The target was a ClpX-type ZB domain-containing protein from Phycisphaerae.

Target sequence: MNEENATPQDFLCDFCEACWGEDRPMVEGHRGSLICGRCLTLAFDALWNRGQGVPRPETEVCIMCLSPNDDPVWISPARDTARICKRCAKQSAVMLERDKDCGWKRPML

Starting antibody Fv, with heavy chain (HC) and light chain (LC) each numbered sequentially: VH: QVQLVQSGAEVKKPGASVKVSCKASGYISDDDQIHWVRQAPGQGLEWMGYIYPDDGDAKYNEKFKGKATMTSDTSASTAYMELSSLRSDDTAVYYCARFSEDSDAGLDYWGQGTTVTVSS VL: DIVMTQSPSTLSASVGDRVTITCKASQSSMSKRAWYQQKPGKAPKLLISDTTTLQSGVPSRFSGSGSGTEFTLTISSLQPDDFATYFCQQRLFTAWTFGQGTKLEIK

Computed backbone of the complex, before any changes:
Amino acid sequence: MNEENATPQDFLCDFCEACWGEDRPMVEGHRGSLICGRCLTLAFDALWNRGQGVPRPETEVCIMCLSPNDDPVWISPARDTARICKRCAKQSAVMLERDKDCGWKRPML
Amino acid sequence: QVQLVQSGAEVKKPGASVKVSCKASGYISDDDQIHWVRQAPGQGLEWMGYIYPDDGDAKYNEKFKGKATMTSDTSASTAYMELSSLRSDDTAVYYCARFSEDSDAGLDYWGQGTTVTVSS
Amino acid sequence: DIVMTQSPSTLSASVGDRVTITCKASQSSMSKRAWYQQKPGKAPKLLISDTTTLQSGVPSRFSGSGSGTEFTLTISSLQPDDFATYFCQQRLFTAWTFGQGTKLEIK
């Protein structure tokens, strides 16, 4: 049996800095960025349910895909350097819903 | 399509250091990682860490922090792993391997391995 | 701690046998899982990624399955070329872990 020294406290959400855990699943983006289920709930609701995304700042990118696309973004109220685009919020929601072990569901209107 | 070629075998004395190279040929994306994996004689595979060769950003297994240092030279398409303060239990084969973030398929291309022998 | 246990450590089998190698992980959420084959003196070769995805050039007698904390490699009908050591691997974000290996030997 092999053992690693990694613990839940080693994995922090880039949007809120909360630790990964059983009731706080996460999605990994490019270069190891992480969004937790709670932040993803807020982002998905804002971007897809309420149409409350904002234009991406010209010199900044979605931290999940690192791509300069035209999608509106959700900017974390806890960390204003953390933003996720509409596309990535949808892809992250699909990924979390496919994980049978976490039980996360996207918010519905 | 991708090929990783490692530097040759090394014999070292305790207390020395060694630097193993891993030269990539073929297509390597900016988001690809080069991993280092150790295999002591007769033992299993042990993950050491990885580096993004384009900017040198690296992640280490805690067990190897302070022992291993990973660097890269983008102009030479080469990743390096240096072991310091060698001990006899550092004797192992050291592999480099590629991970593509785009495919997310695991370690799909491996170097041939570099044997490092530490003996007094 | 993230712990992974591979079983059995050694497996003796005959050509034509169906064999199964199992890995159990301490945590399963958002992990990615792979299987590797290694022959003496050679680098490991990726066989299966993402639990079930067979890599190009790998014979169809190899398959992967699993969910939750347990995942398996199955060889449906052993061929002489299949006698080797097999490693499972789990990736949880930036943390990578190999199983200790299963040596598949001729009976």

All structures and outcomes described here were predicted computationally, and none was measured in an experiment.

The first variant carried HC Y52D in CDR-H2. The starting design could not be placed reliably on the target, so HC Tyr52 had no assignable partners. The variant was predicted to bind worse. Its placement was also uncertain, leaving no contacts to explain the loss.

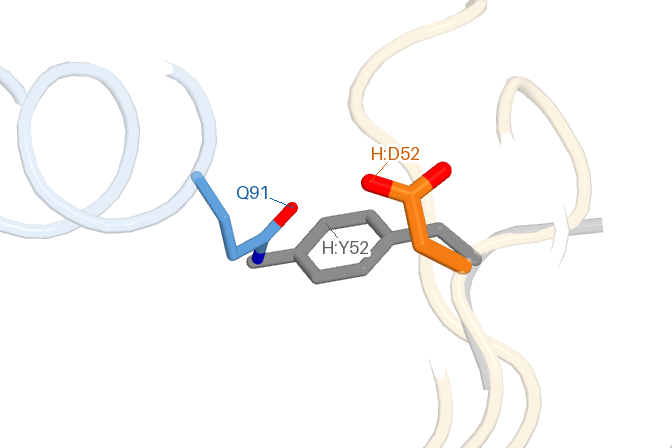
HC Y52D near target Gln91, with the old binder laid onto the new pose (old side chain gray, new side chain orange, target residues blue). The close-ups each come from a single predicted structure, whose polar contacts are dashed; the text follows the consensus of the predictions, so the two can differ.

HC Y52Q replaced the same tyrosine of the starting design with a neutral amide. This substitution was predicted to be damaging. No dependable pose emerged, but the result suggested that negative charge alone did not account for the effect of aspartate.

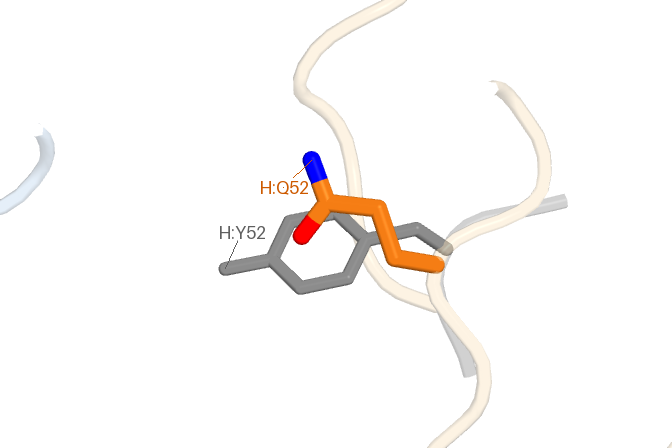
HC Y52Q, with the old binder laid onto the new pose and no target residue near enough to draw.

HC Y52A cut that side chain back to a methyl group. Predicted binding was worse than for the starting design, and the pose remained unresolved. Acidic, polar and small replacements had all fallen short, which pointed to a role for the tyrosine side chain itself.

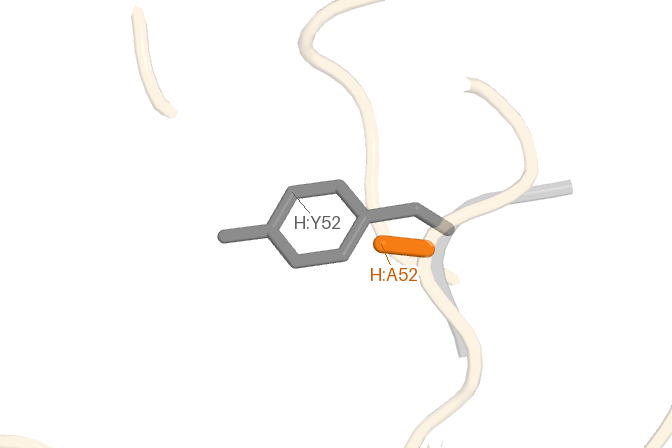
HC Y52A, with the old binder superimposed on the new pose and no target residue within drawing range.

The next variant combined HC D31P with LC S29G/F93Y, in CDR-H1, CDR-L1 and CDR-L3 respectively, where the original contacts were likewise unknown. The combination was predicted to be tolerated, with no appreciable change, and the starting design was retained. The pose was still uncertain, and neutral substitutions could not be distinguished from opposing effects that cancelled.

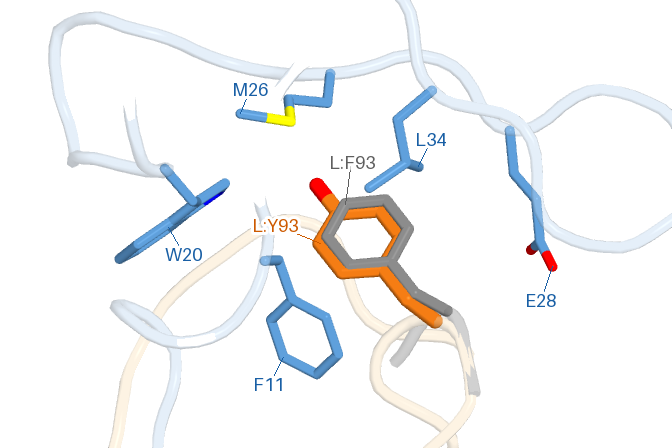
LC F93Y beside target Phe11, Trp20, Met26, Glu28 and Leu34.

LC A95L enlarged a CDR-L3 alanine that had no defined partner in the starting design. The substitution was predicted to be advantageous, and this variant became the best design so far. The complex now had a credible pose, with LC Leu95 resting against target Ala6. The longer hydrocarbon side chain probably reached a nonpolar surface near the target's N terminus that alanine could not cover.

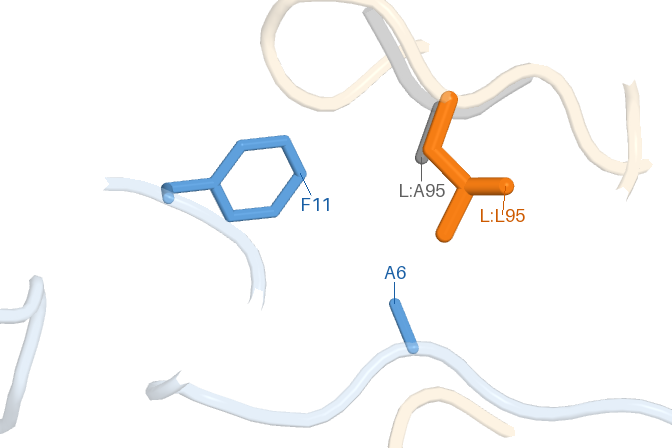
LC A95L beside target Ala6 and Phe11.

On that background, HC D30K was combined with LC R91A/L95F. HC Asp30 had formed a backbone hydrogen bond with target Arg31, LC Arg91 had made a salt bridge with target Glu28, and LC Leu95 had touched target Ala6. The variant was predicted to bind worse and was set aside. It had no reliable pose. Removal of the salt bridge was a plausible cause, although a lysine near the target's arginine or a bulky ring at LC position 95 could also have contributed.

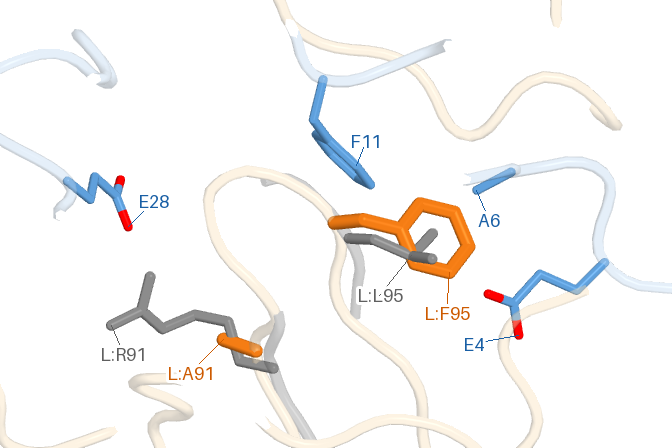
LC R91A/L95F with target Glu4, Ala6, Phe11 and Glu28.

Another variant joined HC Y52F to LC S28F/L95I. In the best design so far, HC Tyr52 lay against target Arg31, LC Ser28 hydrogen-bonded to target Asp101, and LC Leu95 met target Ala6. Together the substitutions were predicted to be severely damaging, and the binder could no longer be positioned with confidence. The loss of two hydroxyl groups, the added bulk at LC position 28 or the different branching of isoleucine might have been responsible, but none was tested separately.

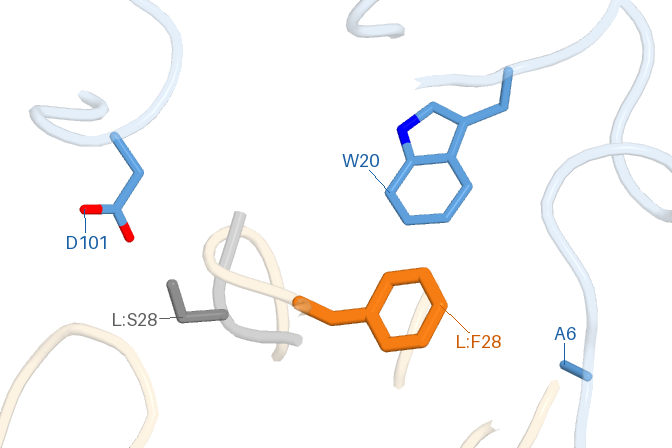
LC S28F near target Ala6, Trp20 and Asp101, with the variant laid onto the earlier design's pose.

HC D30V/D31Y was then introduced with LC S29I. HC Asp30 had made its backbone hydrogen bond with target Arg31, while HC Asp31 had formed a salt bridge with that arginine and a hydrogen bond with target His30. LC Ser29 had only grazed target Trp20, Asp99, Asp101 and Cys102. This variant was predicted to bind better, and all three substitutions were carried forward.

In a shifted pose, HC Tyr31 lay against target His30 and Leu66, LC Ile29 met target Pro8 and Trp20, and HC Val30 made only marginal contact with target Arg31. HC Asp102 gained a hydrogen bond to target His30, and LC Arg33 a salt bridge with target Asp101. LC Met30 exchanged its contacts with target Leu96 and Asp99 for one with Trp20. Added nonpolar packing may have outweighed the lost polar bonds, though this comparison could not apportion the gain.

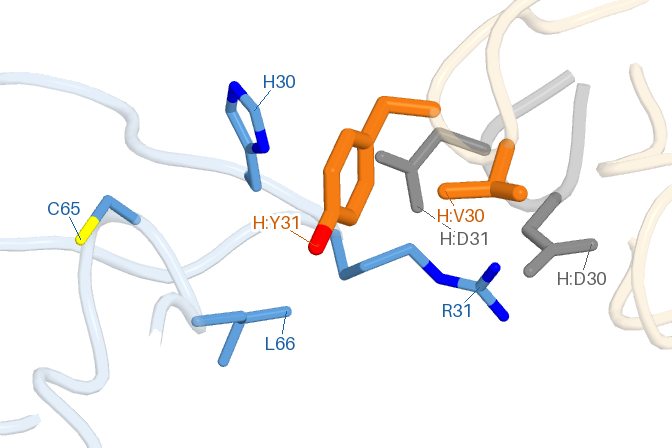
HC D30V/D31Y with target His30, Arg31, Cys65 and Leu66.

The following variant carried HC D55T and LC I29W/S31Y. HC Asp55 had formed a salt bridge with target Arg31, LC Ile29 had contacted target Pro8 and Trp20, and LC Ser31 had brushed target Asp101. The set was predicted to be damaging and was not kept. HC Thr55 scarcely reached the arginine, and LC Trp29 found no stable partner. LC Tyr31 settled against target Trp20, while LC Gly68 lost a backbone hydrogen bond to target Asp101. The new aromatic contact apparently did not make up for these combined losses.

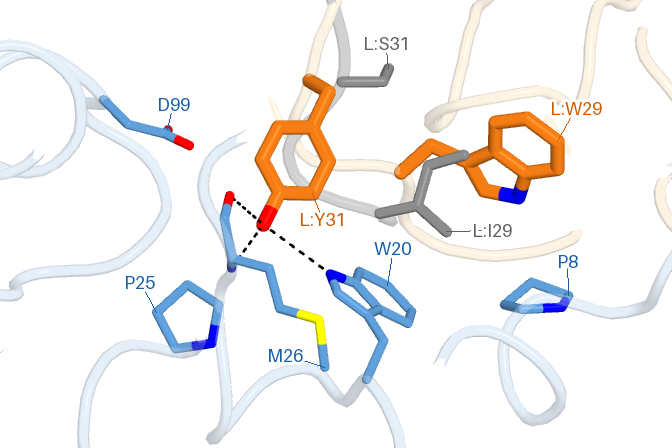
LC I29W/S31Y with target Pro8, Trp20, Pro25, Met26 and Asp99.

HC Y31D/D55S/E101W altered all three heavy-chain CDRs. HC Tyr31 had covered target His30 and Leu66, and HC Asp55 had paired with target Arg31. HC Glu101 had touched target His30 and hydrogen-bonded to the backbone of target Arg31. Predicted binding was far worse. HC Asp31 touched and hydrogen-bonded to the histidine, HC Ser55 hydrogen-bonded to the arginine, and HC Trp101 lay against target Glu28 and His30. HC Lys65 also reached target Glu4. These contacts seemed a poor exchange for the salt bridge, the backbone bond and the packing against target Leu66.

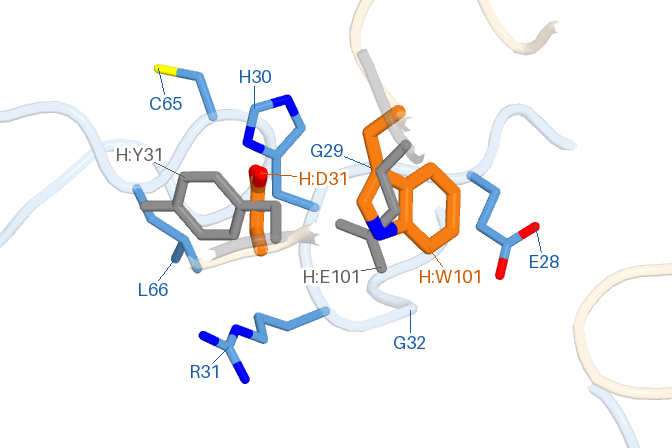
HC Y31D/E101W with target Glu28, His30, Arg31, Leu66 and their neighbours.

HC D104Y changed a CDR-H3 aspartate that had made only glancing contact with target Met95. Predicted to be advantageous, the substitution became part of the best design so far. HC Tyr104 packed against target Glu28 and hydrogen-bonded to the backbone of target Gly29, although HC Asp102 lost its bond to target His30 and LC Met30 left target Trp20. Tyrosine probably helped by bridging a gap that aspartate could not span, while removing a negative charge from the neighbourhood of target Glu28.

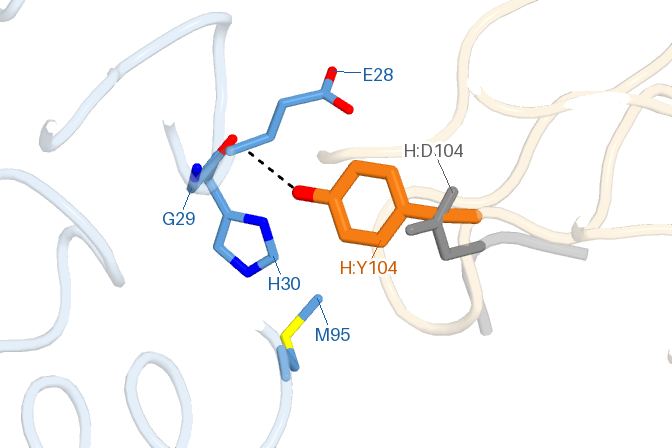
HC D104Y with target Glu28, Gly29, His30 and Met95.

HC E101W was next examined alone. In the updated design, HC Glu101 lay against target His30 and hydrogen-bonded both to it and to the backbone of target Arg31. The variant was predicted to bind much worse. HC Trp101 spread over target Glu28, Gly29 and His30 but made neither bond. HC Tyr104 gained contact with target Met95 and lost its bond to the target Gly29 backbone. The site appeared to need the hydrogen-bond acceptors of a carboxylate, which an indole ring cannot supply.

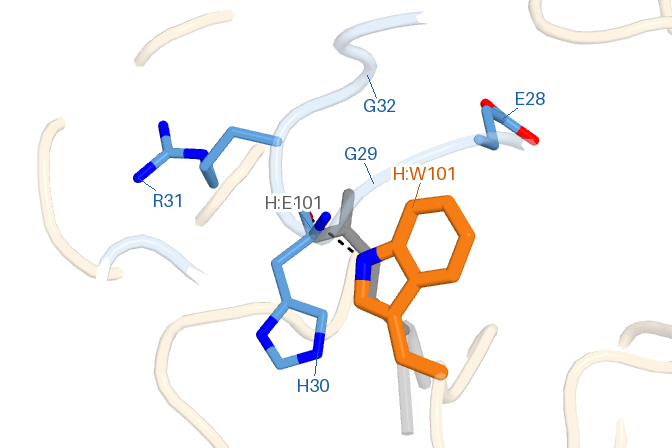
HC E101W with target Glu28, Gly29, His30, Arg31 and Gly32.

HC Y31S removed a ring that contacted target His30, Arg31 and Leu66 in the best design so far. The change was predicted to be damaging. HC Ser31 kept only the histidine contact, presumably because it was too short to reach across both target segments. This isolated a contribution from HC Tyr31, which had entered alongside other substitutions.

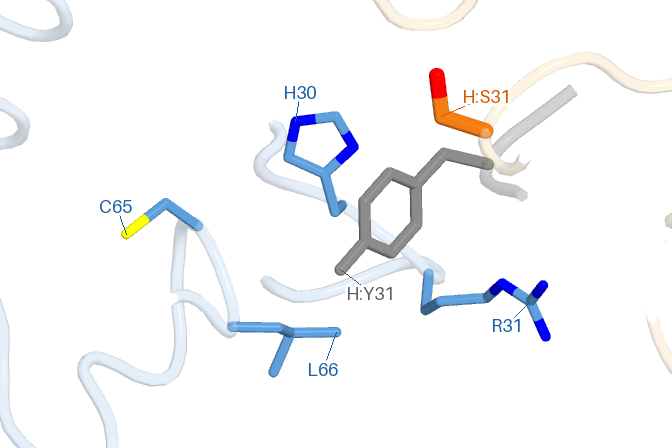
HC Y31S with target His30, Arg31, Cys65 and Leu66.

HC Y31D/Y52D was combined with LC I29S. These substitutions replaced the same HC Tyr31, along with HC Tyr52, which flanked target Arg31, and LC Ile29, which touched target Pro8 and Trp20. A large loss of binding was predicted, and no trustworthy pose remained. Stripping packing surface from three loops at once was the likely cause, consistent with the earlier single substitutions of both tyrosines.

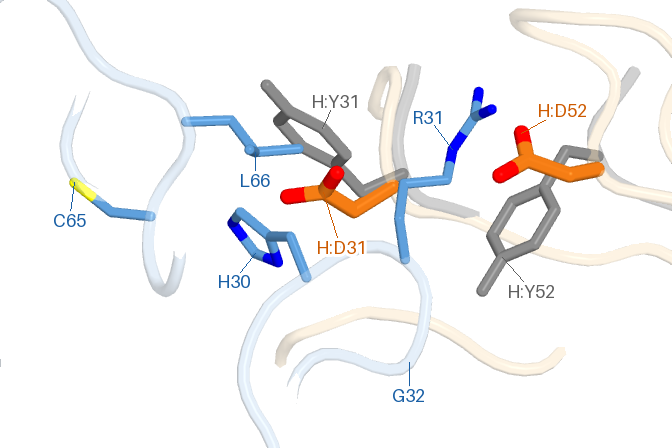
HC Y31D/Y52D near target His30, Arg31 and Leu66, with the variant laid onto the earlier design's pose.

LC R33N replaced the CDR-L1 arginine that formed a salt bridge with target Asp101. It was predicted to be strongly damaging. LC Asn33 had no persistent target contact, LC Ile29 lost target Pro8 and Trp20, and HC Tyr31 lost target Arg31. New hydrogen bonds linked HC Tyr31 to the target Cys65 backbone and LC Ser67 to target Asp101, and LC Met30 regained target Trp20. Such widespread changes suggested that the long, positively charged arginine helped hold the wider interface in register.

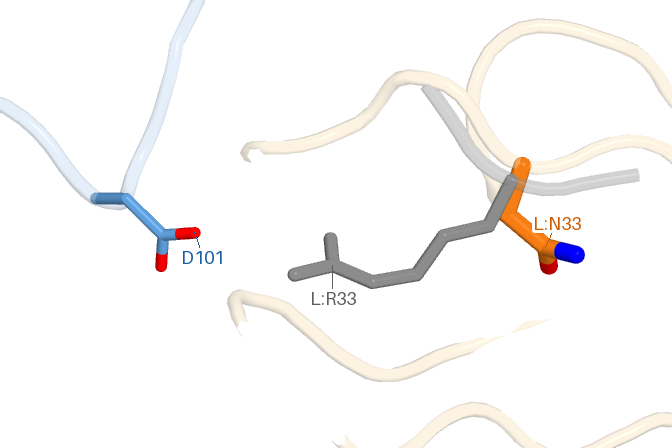
LC R33N with target Asp101.

HC Y52W put a larger aromatic ring in place of the tyrosine lying against target Arg31. This variant was predicted to bind far worse. The pose moved, and HC Trp52 hardly contacted the arginine. HC Tyr31 also lost that residue, HC Glu62 lost its packing against target Asn5, and HC Glu101 lost its hydrogen bond to target His30. Aromatic character alone therefore seemed insufficient, and the size and shape of tyrosine probably mattered.

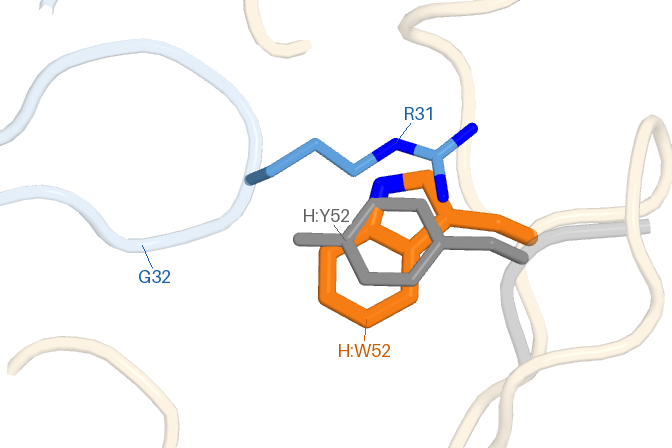
HC Y52W with target Arg31 and Gly32.

LC M30E introduced a charge where methionine had contacted target Glu22, Asp101 and Cys102. The substitution was predicted to be tolerated but essentially neutral, so methionine was retained. LC Glu30 lay against target Trp20 and Pro25 and hydrogen-bonded to that tryptophan and to the backbone of target Met26. LC Ser31 also gained hydrogen bonding to target Asp99. Repulsion between the new carboxylate and that nearby aspartate may have offset these gains.

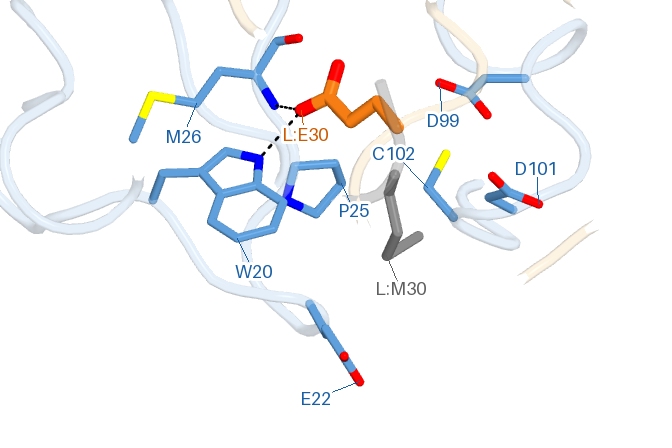
LC M30E with target Trp20, Glu22, Pro25, Met26, Asp99, Asp101 and Cys102.

HC D55I exchanged the CDR-H2 aspartate that paired with target Arg31 for a branched hydrocarbon. Predicted binding fell sharply. HC Ile55 still touched the arginine but could not form a salt bridge, implying that complementary charge mattered more here than contact alone.

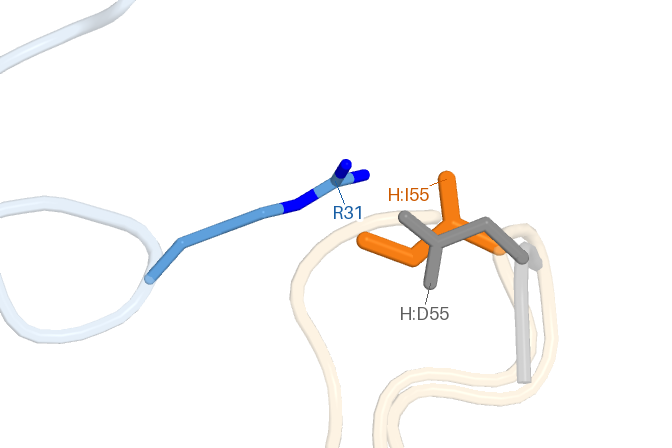
HC D55I with target Arg31.

The best design overall carried HC D30V/D31Y/D104Y and LC S29I/A95L. It was predicted to bind far better than the starting design, with a confidently modelled interface.

Final sequence: VH: QVQLVQSGAEVKKPGASVKVSCKASGYISVYDQIHWVRQAPGQGLEWMGYIYPDDGDAKYNEKFKGKATMTSDTSASTAYMELSSLRSDDTAVYYCARFSEDSYAGLDYWGQGTTVTVSS VL: DIVMTQSPSTLSASVGDRVTITCKASQSIMSKRAWYQQKPGKAPKLLISDTTTLQSGVPSRFSGSGSGTEFTLTISSLQPDDFATYFCQQRLFTLWTFGQGTKLEIK

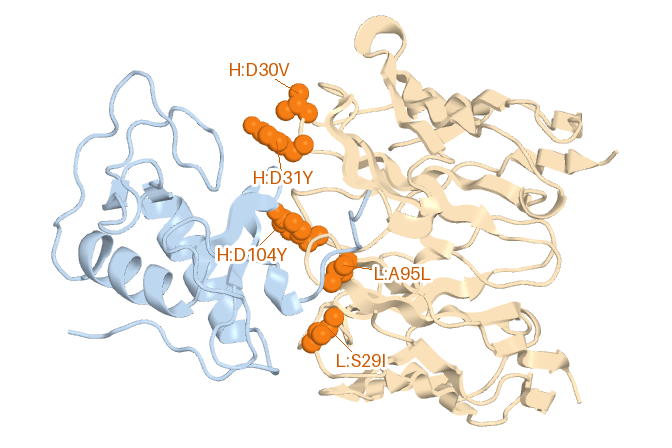
The final complex, with the target pale blue, the binder pale orange and the side chains that differ from the start as orange spheres.

Taken together, the predictions favored a binder that surrounded the target segment from Glu28 to Arg31 with rings and complementary polar groups. Tyrosines at HC positions 31, 52 and 104 supplied packing, HC Asp55 paired with target Arg31, and HC Glu101 accepted hydrogen bonds from target His30 and the adjacent backbone. LC Arg33 and LC Arg91 matched target Asp101 and Glu28, respectively. LC Leu95 covered target Ala6, Thr7, Pro8 and Phe11, while LC Ile29, Leu92 and Phe93 extended the nonpolar contact around target Trp20. Framework residues HC Asn61 and Glu62 bonded to target Asn5, although the glutamate lay near the like charge of target Glu3. The framework contacts and LC positions 29 and 91 to 93 were not tested individually.

The predictions disfavored small polar residues at HC position 31, smaller or bulkier replacements for HC Tyr52, tryptophan at HC position 101, and loss of charge at HC Asp55 or LC Arg33. Larger side chains were favored where they reached unused target surface, as leucine at LC position 95 and tyrosine at HC position 104 appeared to do, provided that the key salt bridges and hydrogen bonds stayed in place.